# Reading a minibinder's interface with a VOC domain-containing protein

Our target is a VOC domain-containing protein.

Target sequence: MKPKRIWANLAVTDLTRTAKFYTALGFKRNGTHGSGELVSFSFGEAGFVINFFLNDVLKANLEIELADPHRAAEVVFTLSANGSETVDKWALEVEKAGGRLISRPSAFGEGYYGFLFADPDGHRFNVFHMDGL

Starting minibinder sequence: MDRFDRYQAEYNDIFELLMSDRKADARRAYRRLERLLRKLGLDRNPRFRQIAAIINAAIEADDKNTIGSRAILFGIHLRGELNRARRAAQ

Backbone model:
């Protein structure tokens, strides 16, 4: 298998809230207007796409119930940061934007510094800095 | 393979071409998409028209991320329409 592209598709309950959160964090929104059923953002220099669909839209083709990320981990997306000062600044930005810090910035072992946050729908992100990355 | 499976297969081919690195291929795929909508009687459906318009604008802007995200949304709704039509024909 040699796919040219990979995307993530996540379920959300409120497209306006989702768009405000990721826009406030400075992520690039894909497209200026939607059909009212998804919002889409690009992450990192490689342009990794996450599509945020209304629950009923995403569920329609899955033949299974959606996970509730508030109650159980589904997946964790990891965001790299350049330096521990950047990690600290991003934790403040996440809180200001309406996210929840699951952990505060701290060191884990040698050379790792990071924190974990949830977006308004409970989708989880790890932010880290590691020397040599 | 029934006619609804053939319509789904046609859309899968269209999706692949919408994501082509060549804009001319993506434009041709968009015209195929319009023809498919007419075949299905969905060419005046507001939802499909709106999504298709966003796809077309994204093709002209070379915005592959928007093409991809909206083609996924289009496919979700199309599968729903084809499933309803299959059930109605039984």
């Amino acid at each position: 298998m040699k796919p040219k592209r990979i995307w993530a598709n996540l379920a959300v309950t409120d497209l306006t809230r989702t768009a405000k959160f990721y826009t406030a964090l400075g992520f690039k929104r894909n497209g200026t207007h939607g059909s009212g059923e998804l919002v889409s953002f690009s992450f990192g220099e490689a342009g990794f796409v996450i599509n945020f669909f209304l629950n009923d839209v995403l569920k329609a083709n899955l033949e299974i119930e959606l996970a509730d990320p508030h109650r159980a981990a589904e997946v964790v997306f990891t965001l790299s940061a350049n330096g521990s000062e950047t990690v600290d600044k991003w934790a403040l930005e996440v809180e200001k934007a309406g996210g929840r810090l699951i952990s505060r910035p701290s060191a884990f072992g040698e050379g790792y510094y990071g924190f974990l946050f949830a977006d308004p729908d409970g989708h989880r992100f790890n932010v880290f800095h590691m020397d040599g990355l | 393979m029934d006619r609804f499976d053939r319509y789904q297969a046609e859309y899968n081919d269209i999706f692949e071409l919408l994501m082509s690195d060549r804009k001319a291929d993506a434009r041709r795929a968009y015209r195929r998409l319009e023809r498919l909508l007419r075949k299905l009687g969905l060419d005046r459906n507001p939802r499909f028209r709106q999504i298709a318009a966003i796809i077309n604008a994204a093709i002209e802007a070379d915005d592959k991320n928007t093409i991809g995200s909206r083609a996924i949304l289009f496919g979700i709704h199309l599968r729903g329409e084809l499933n309803r039509a299959r059930r109605a024909a039984q």

Nobody has measured binding here: every structure and every effect comes from a structure prediction model.

## Helices 1 and 3

Let's begin with M19→W, on the binder's first helix, where methionine rests against the target's R5. This candidate ranks level with the starting design, which remains the running best. Tryptophan keeps the R5 contact and also reaches the target's W7, so touching more of the target does not automatically make a better design.

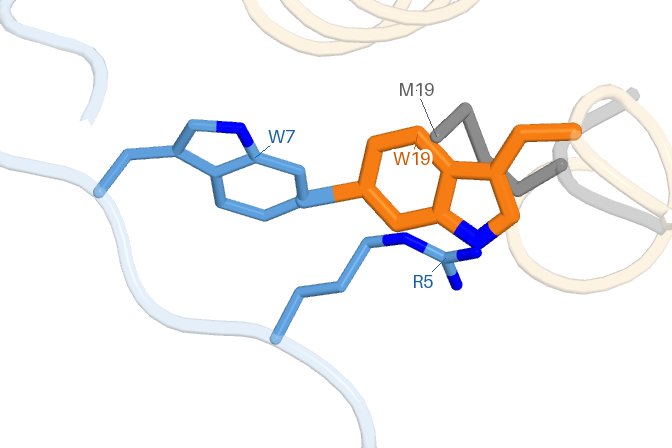
M19→W beside target R5 and W7, with the old side chain in gray, the new one in orange and target residues in blue. Here and below, any dashes link polar atoms that lie close in one sampled model; the text counts only contacts that most of the models share.

Over on helix 3, R47→K changes an arginine that forms a salt bridge with the target's E37. The ranking hardly moves, and arginine stays. Lysine lies against E37 and makes the same bridge, which suggests that either positive side chain can serve here.

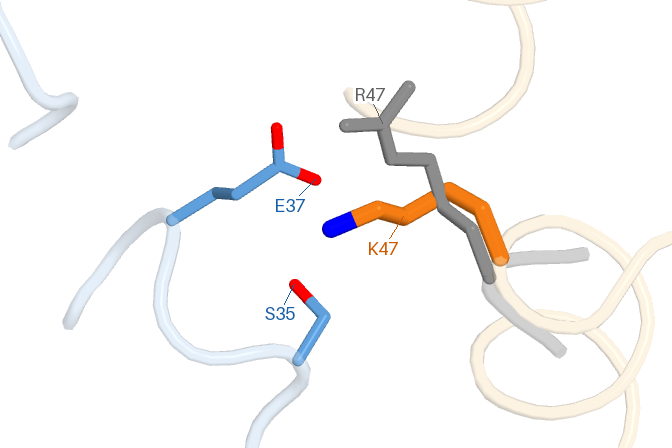
R47→K with target S35 and E37.

## Helix 4 against the target's strands

Now consider S69→F. The binder's serine only grazes three of the target's strand residues, L38, S40 and N51. What happens with an aromatic ring in its place? The candidate underperforms in silico, and the model cannot place the binder with confidence. We have no reliable contacts to read, but a plausible explanation is that the ring needs more room than the strands allow.

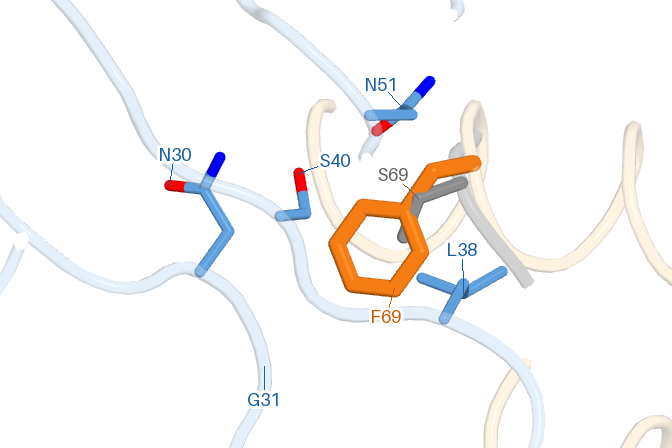
S69→F among target N30, G31, L38, S40 and N51.

S69→L replaces that same lightly touching serine with a branched hydrocarbon. It ranks far lower than the running best, again without a dependable arrangement of the two chains. Leucine is smaller than phenylalanine yet fares worse, so size alone cannot be the explanation. Shape may matter, as may the hydroxyl that both mutations remove.

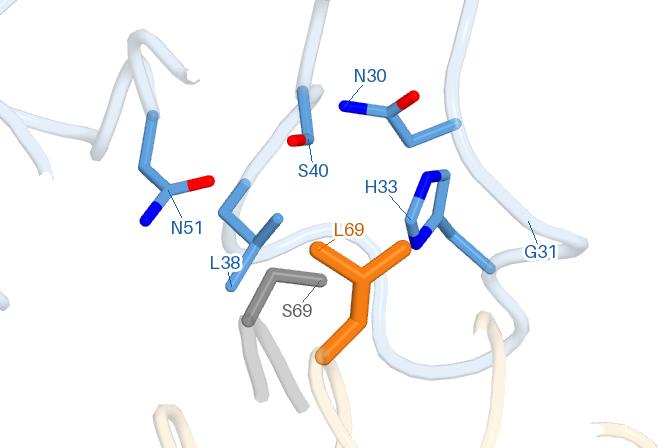
S69→L with nearby target residues, including L38, S40 and N51.

S69→N + L73→V pairs a polar replacement for the serine with a change one turn along the helix, where the binder's L73 nestles against target E37, L38 and F53. The pair ranks lower, and its placement is uncertain. Asparagine may be too large, or valine too short to cover the leucine's patch; we cannot tell which. We keep both original residues.

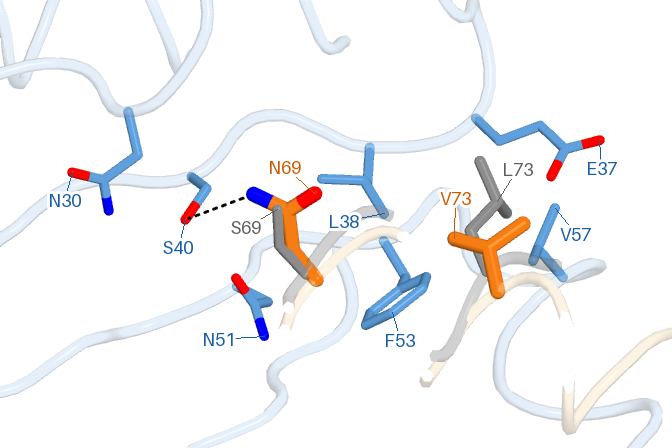
S69→N + L73→V with target residues including L38, S40, N51 and F53.

## Around the target's R5 and E37

Back on helix 1, M19→E puts a negative charge where methionine leans on the target's R5. The result is a tie with the running best, so methionine stays. Glutamate does form a salt bridge with R5, and it touches target W7 too. Perhaps the attraction only repays the cost of pulling the charged groups away from water.

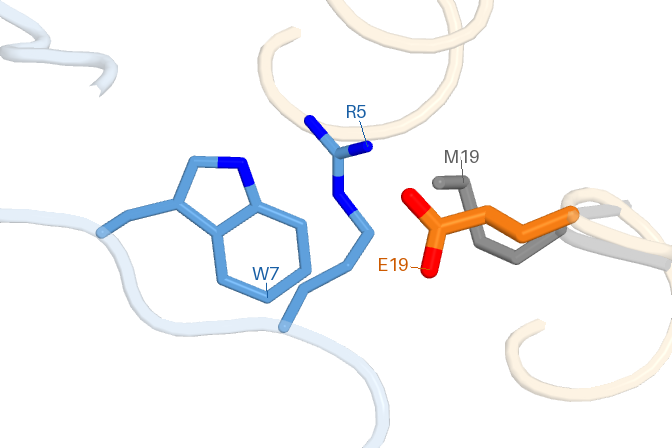
M19→E beside target R5 and W7.

Next comes I54→D + H77→K. The binder's I54 brushes target G34 and S35, while its H77 sits against target E37 and hydrogen-bonds to it. This candidate ranks about the same and is set aside. Lysine makes a salt bridge with E37, aspartate just skims S35, and the binder's R70 loses its contact with target L38. One polar interaction may simply be standing in for another, though the mutations could also offset each other.

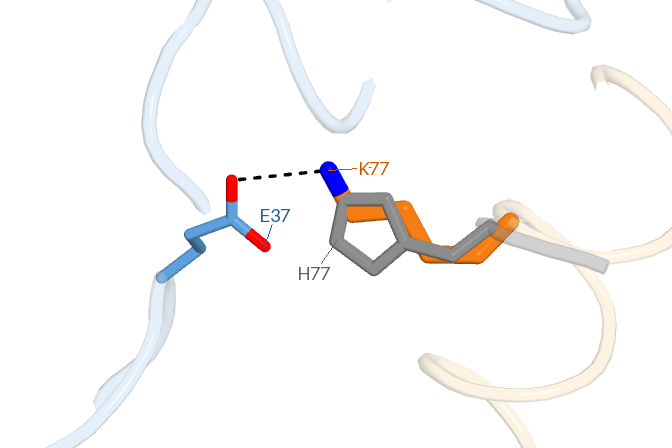
H77→K opposite target E37.

In I54→D + K64→P, the same swap beside target G34 and S35 comes with a change on helix 4, where the binder's K64 holds a positive charge close to the target's positive R5. This combination outperforms the starting design in silico and becomes the running best, with both mutations carried forward.

D54 lightly touches target H33 and S35, P64 has no lasting target contact, and the binder's R70 again leaves target L38. Relief of the repulsion with R5 is a reasonable guess, particularly as the previous pair also contains D54 and gains nothing. Still, neither mutation appears alone, so the credit belongs to the pair.

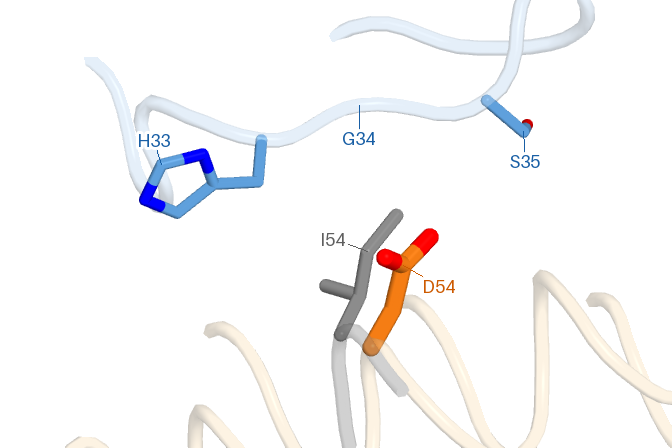
I54→D beside target H33, G34 and S35.

## Polar and hydrophobic contacts along helix 4

Move one residue along, to N65→T. The binder's asparagine fits against target N30 and V49 and hydrogen-bonds to target S42. With threonine, the design ranks lower. It still touches N30 and V49, but the S42 bond is gone, probably because the shorter side chain cannot reach. A new bond from the binder's R79 to the backbone of target N61 apparently does not make up for it.

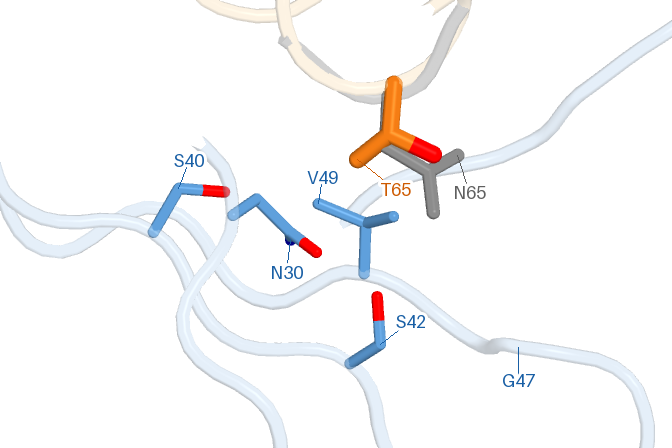
N65→T with target residues including N30, S42 and V49.

N65→S offers those same three target partners a smaller, unbranched side chain. It too underperforms in silico. Serine keeps only the contact with N30. Both replacements can form hydrogen bonds, so being polar seems insufficient: the reach and geometry of the amide are likely what count. We keep N65.

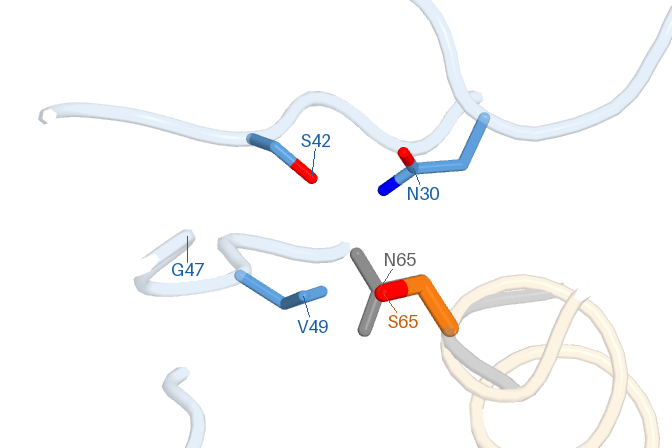
N65→S with target N30, S42, G47 and V49.

That brings us to the hydrophobic middle of the helix and I72→F + L73→I. The binder's I72 lies on target W7 and F53, and its L73 on target E37, L38 and F53. The candidate ranks below the running best.

Yet all those contacts survive. F72 adds target N9, I73 adds target V57, and the binder's R79 gains a hydrogen bond to target N61. The contacts do not explain the drop, and we cannot assign it to either mutation.

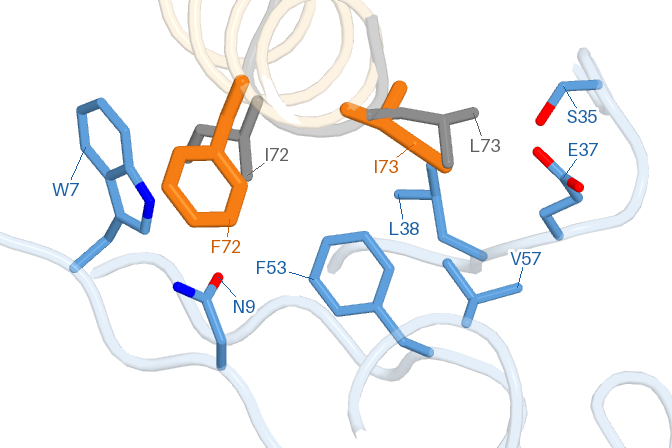
I72→F + L73→I with target residues including W7, N9, L38, F53 and V57.

I76→L moves a branch in a side chain that meets target F53, V57 and N61; the residue also has a backbone hydrogen bond with N61. In the ranking it is a draw, and isoleucine stays. Leucine touches target F53 and L62, while the binder's H77 gains a hydrogen bond to target N61 and its R87 a salt bridge to target E63. It looks like an even trade.

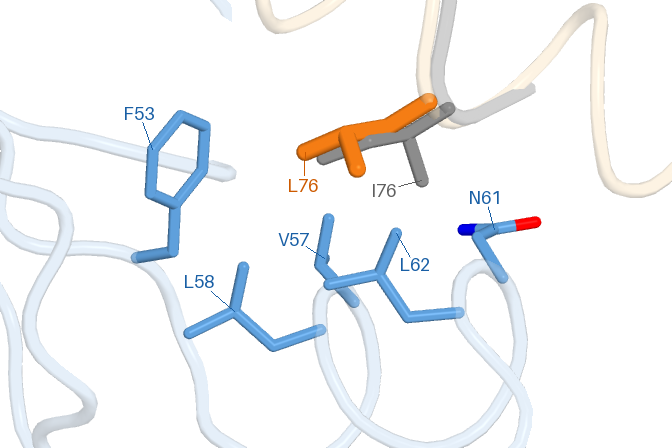
I76→L among target F53, V57, L58, N61 and L62.

And if we put a charge against F53, V57 and N61, with I76→E? That underperforms in silico. Glutamate keeps the backbone bond and adds a further hydrogen bond to N61, but it gives up the isoleucine's close packing. Taken with the leucine result, this suggests that the position needs a hydrophobic side chain, with some freedom in its shape.

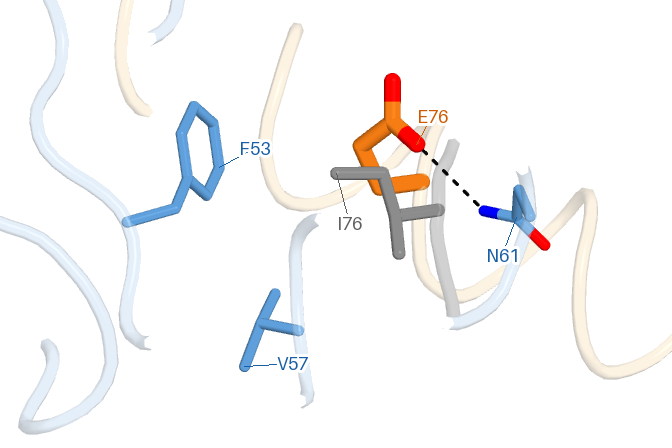
I76→E with target F53, V57 and N61.

## The target's H33 loop and the helices beside it

Now take R70→L + L73→R. In the running best, the binder's R70 hydrogen-bonds to the backbone of target H33, and its L73 covers target E37, L38 and F53. This candidate ranks far lower, and the model finds no convincing way to seat it. Pushing a charge against L38 and F53 could well be costly, but so could putting leucine beside the loop, and the two effects are entangled.

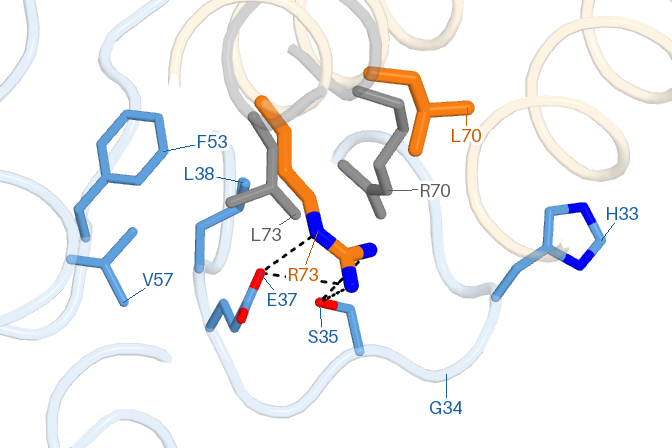
R70→L + L73→R with target residues including H33, E37, L38 and F53.

R70→E, by itself, reverses the charge of the residue bonded to the H33 backbone. It ranks higher, and we carry it forward as the new running best. Glutamate both hydrogen-bonds to H33 and rests against it. Nearby, the binder's Q50 settles onto target G34 and S35, and its D54 bonds to the G34 backbone.

There are losses too: binder F15 leaves target W7, and binder T66 loses its bond to the backbone of target G31. A closer fit along the H33 loop appears to outweigh them.

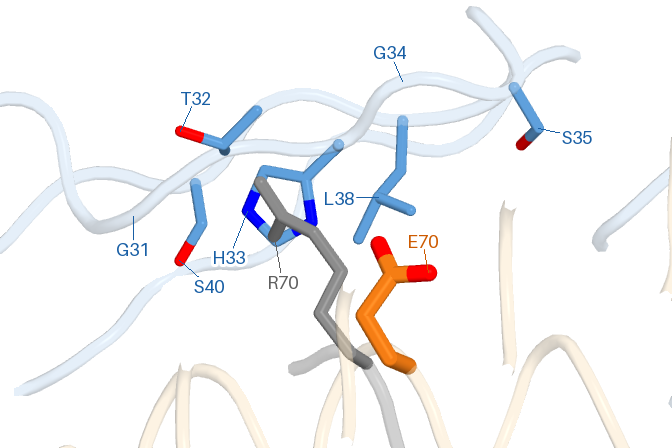
R70→E beside the target loop from G31 to S35, with L38 and S40.

S69→L returns in this new setting, where the binder's serine now hydrogen-bonds to target N51. The candidate underperforms in silico by a wide margin, with no trustworthy placement. Every candidate with a larger residue here has ranked lower, which points to a tight, polar site suited to a small hydroxyl.

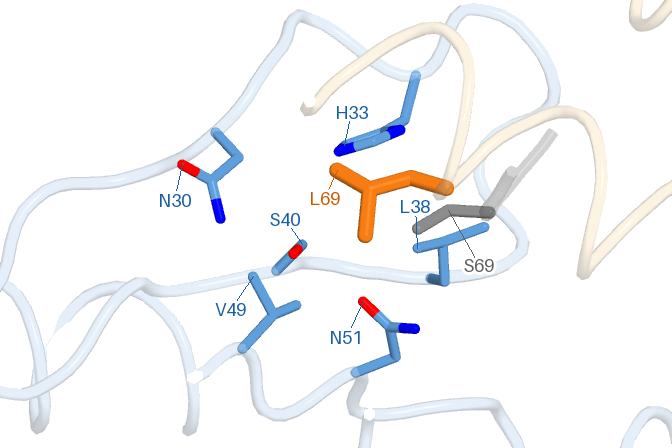
S69→L with target residues including L38, S40, V49 and N51.

On helix 3, D54→H replaces the aspartate bonded to the backbone of target G34. The design ranks lower, so aspartate stays. Histidine lies against G34 and S35 without that bond. The binder's Q50 also loses G34 and its E70 lets go of target H33, although its T66 regains the bond to target G31. The binder residues around this loop seem to depend on one another.

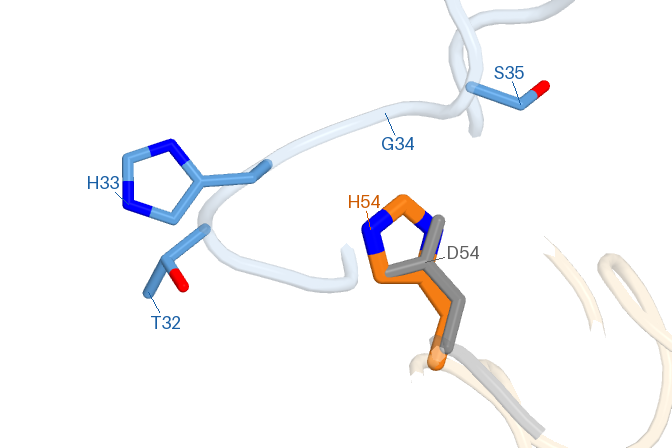
D54→H beside target T32, H33, G34 and S35.

G75→D adds a side chain in helix 4, at a glycine with no persistent target contact. This candidate ranks far higher and takes over as the running best. The aspartate itself only grazes target N61. Elsewhere, binder F15 returns to target W7 and binder T66 to the G31 backbone, while binder M19 loses a contact with W7 and binder D21 a salt bridge with target R5.

Those exchanges hardly account for so large a gain. Glycine tends to destabilize helices, so replacing it may steady the helix that carries most of the interface, but that is an inference.

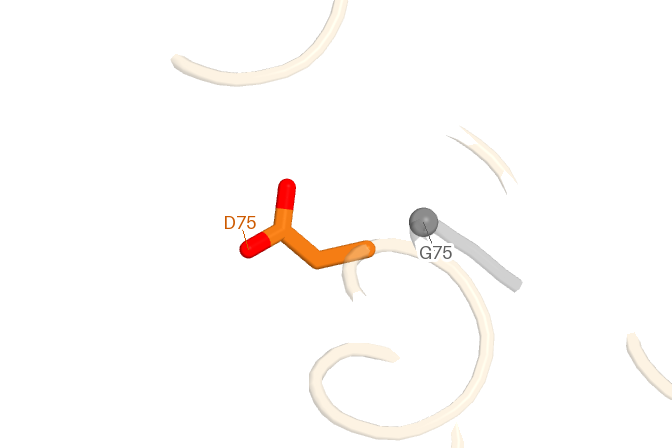
G75→D, with no target residue close enough to be drawn.

Q50→H puts a ring in place of the binder glutamine that lies along target G34 and S35. It ranks far lower, and we keep glutamine. Histidine manages only a faint touch on S35, while binder M19 regains target W7. The flexible glutamine can probably follow this loop in a way that the stiffer ring cannot.

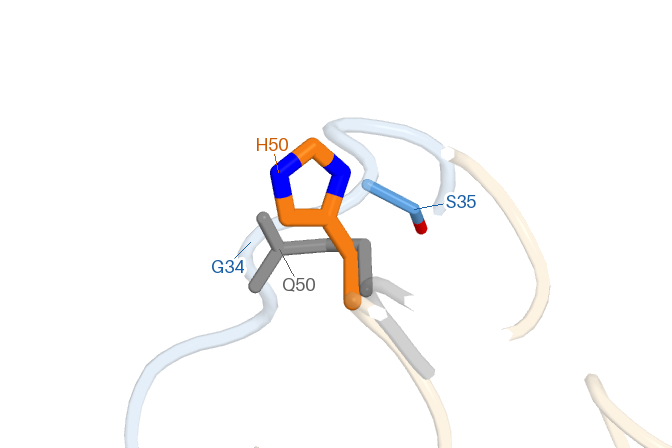
Q50→H beside target G34 and S35.

## The interface as a whole

The best design overall carries I54→D + K64→P + R70→E + G75→D. It far outperforms the starting design in silico, and its interface is predicted with confidence.

Its sequence: MDRFDRYQAEYNDIFELLMSDRKADARRAYRRLERLLRKLGLDRNPRFRQIAADINAAIEADDPNTIGSEAILFDIHLRGELNRARRAAQ

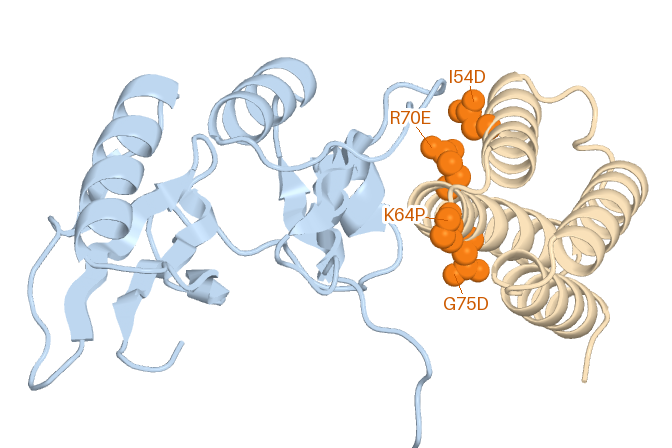
The whole final complex, with the target in pale blue, the binder in pale orange and the side chains that differ from the start as orange spheres.

So what does this target want from a binder? The predictions favor an interface built on helix 4, with aliphatic side chains at binder positions 72, 73 and 76 covering target W7, L38, F53 and V57. Leucine can stand in at 76, but glutamate ranks lower. Beside that patch they favor precise polar residues: binder N65 to reach target N30 and S42, and the small S69 to bond with target S40 and N51.

Along the target's H33 to S35 loop, the favored binder residues are Q50, D54 and E70. Target E37 is met by binder R47 and H77, with lysine an equal alternative at 47. Positions with little direct contact matter as well: aspartate is strongly preferred to glycine at 75, and proline at 64, in combination with D54, is preferred to a lysine near target R5.

The predictions argue against bulk at binder position 69, shorter side chains at 65, charge in the hydrophobic patch, and histidine at 50 or 54. They also give no reason to pursue extra contacts for their own sake, since neither a larger ring nor a new salt bridge at position 19 lifts the ranking.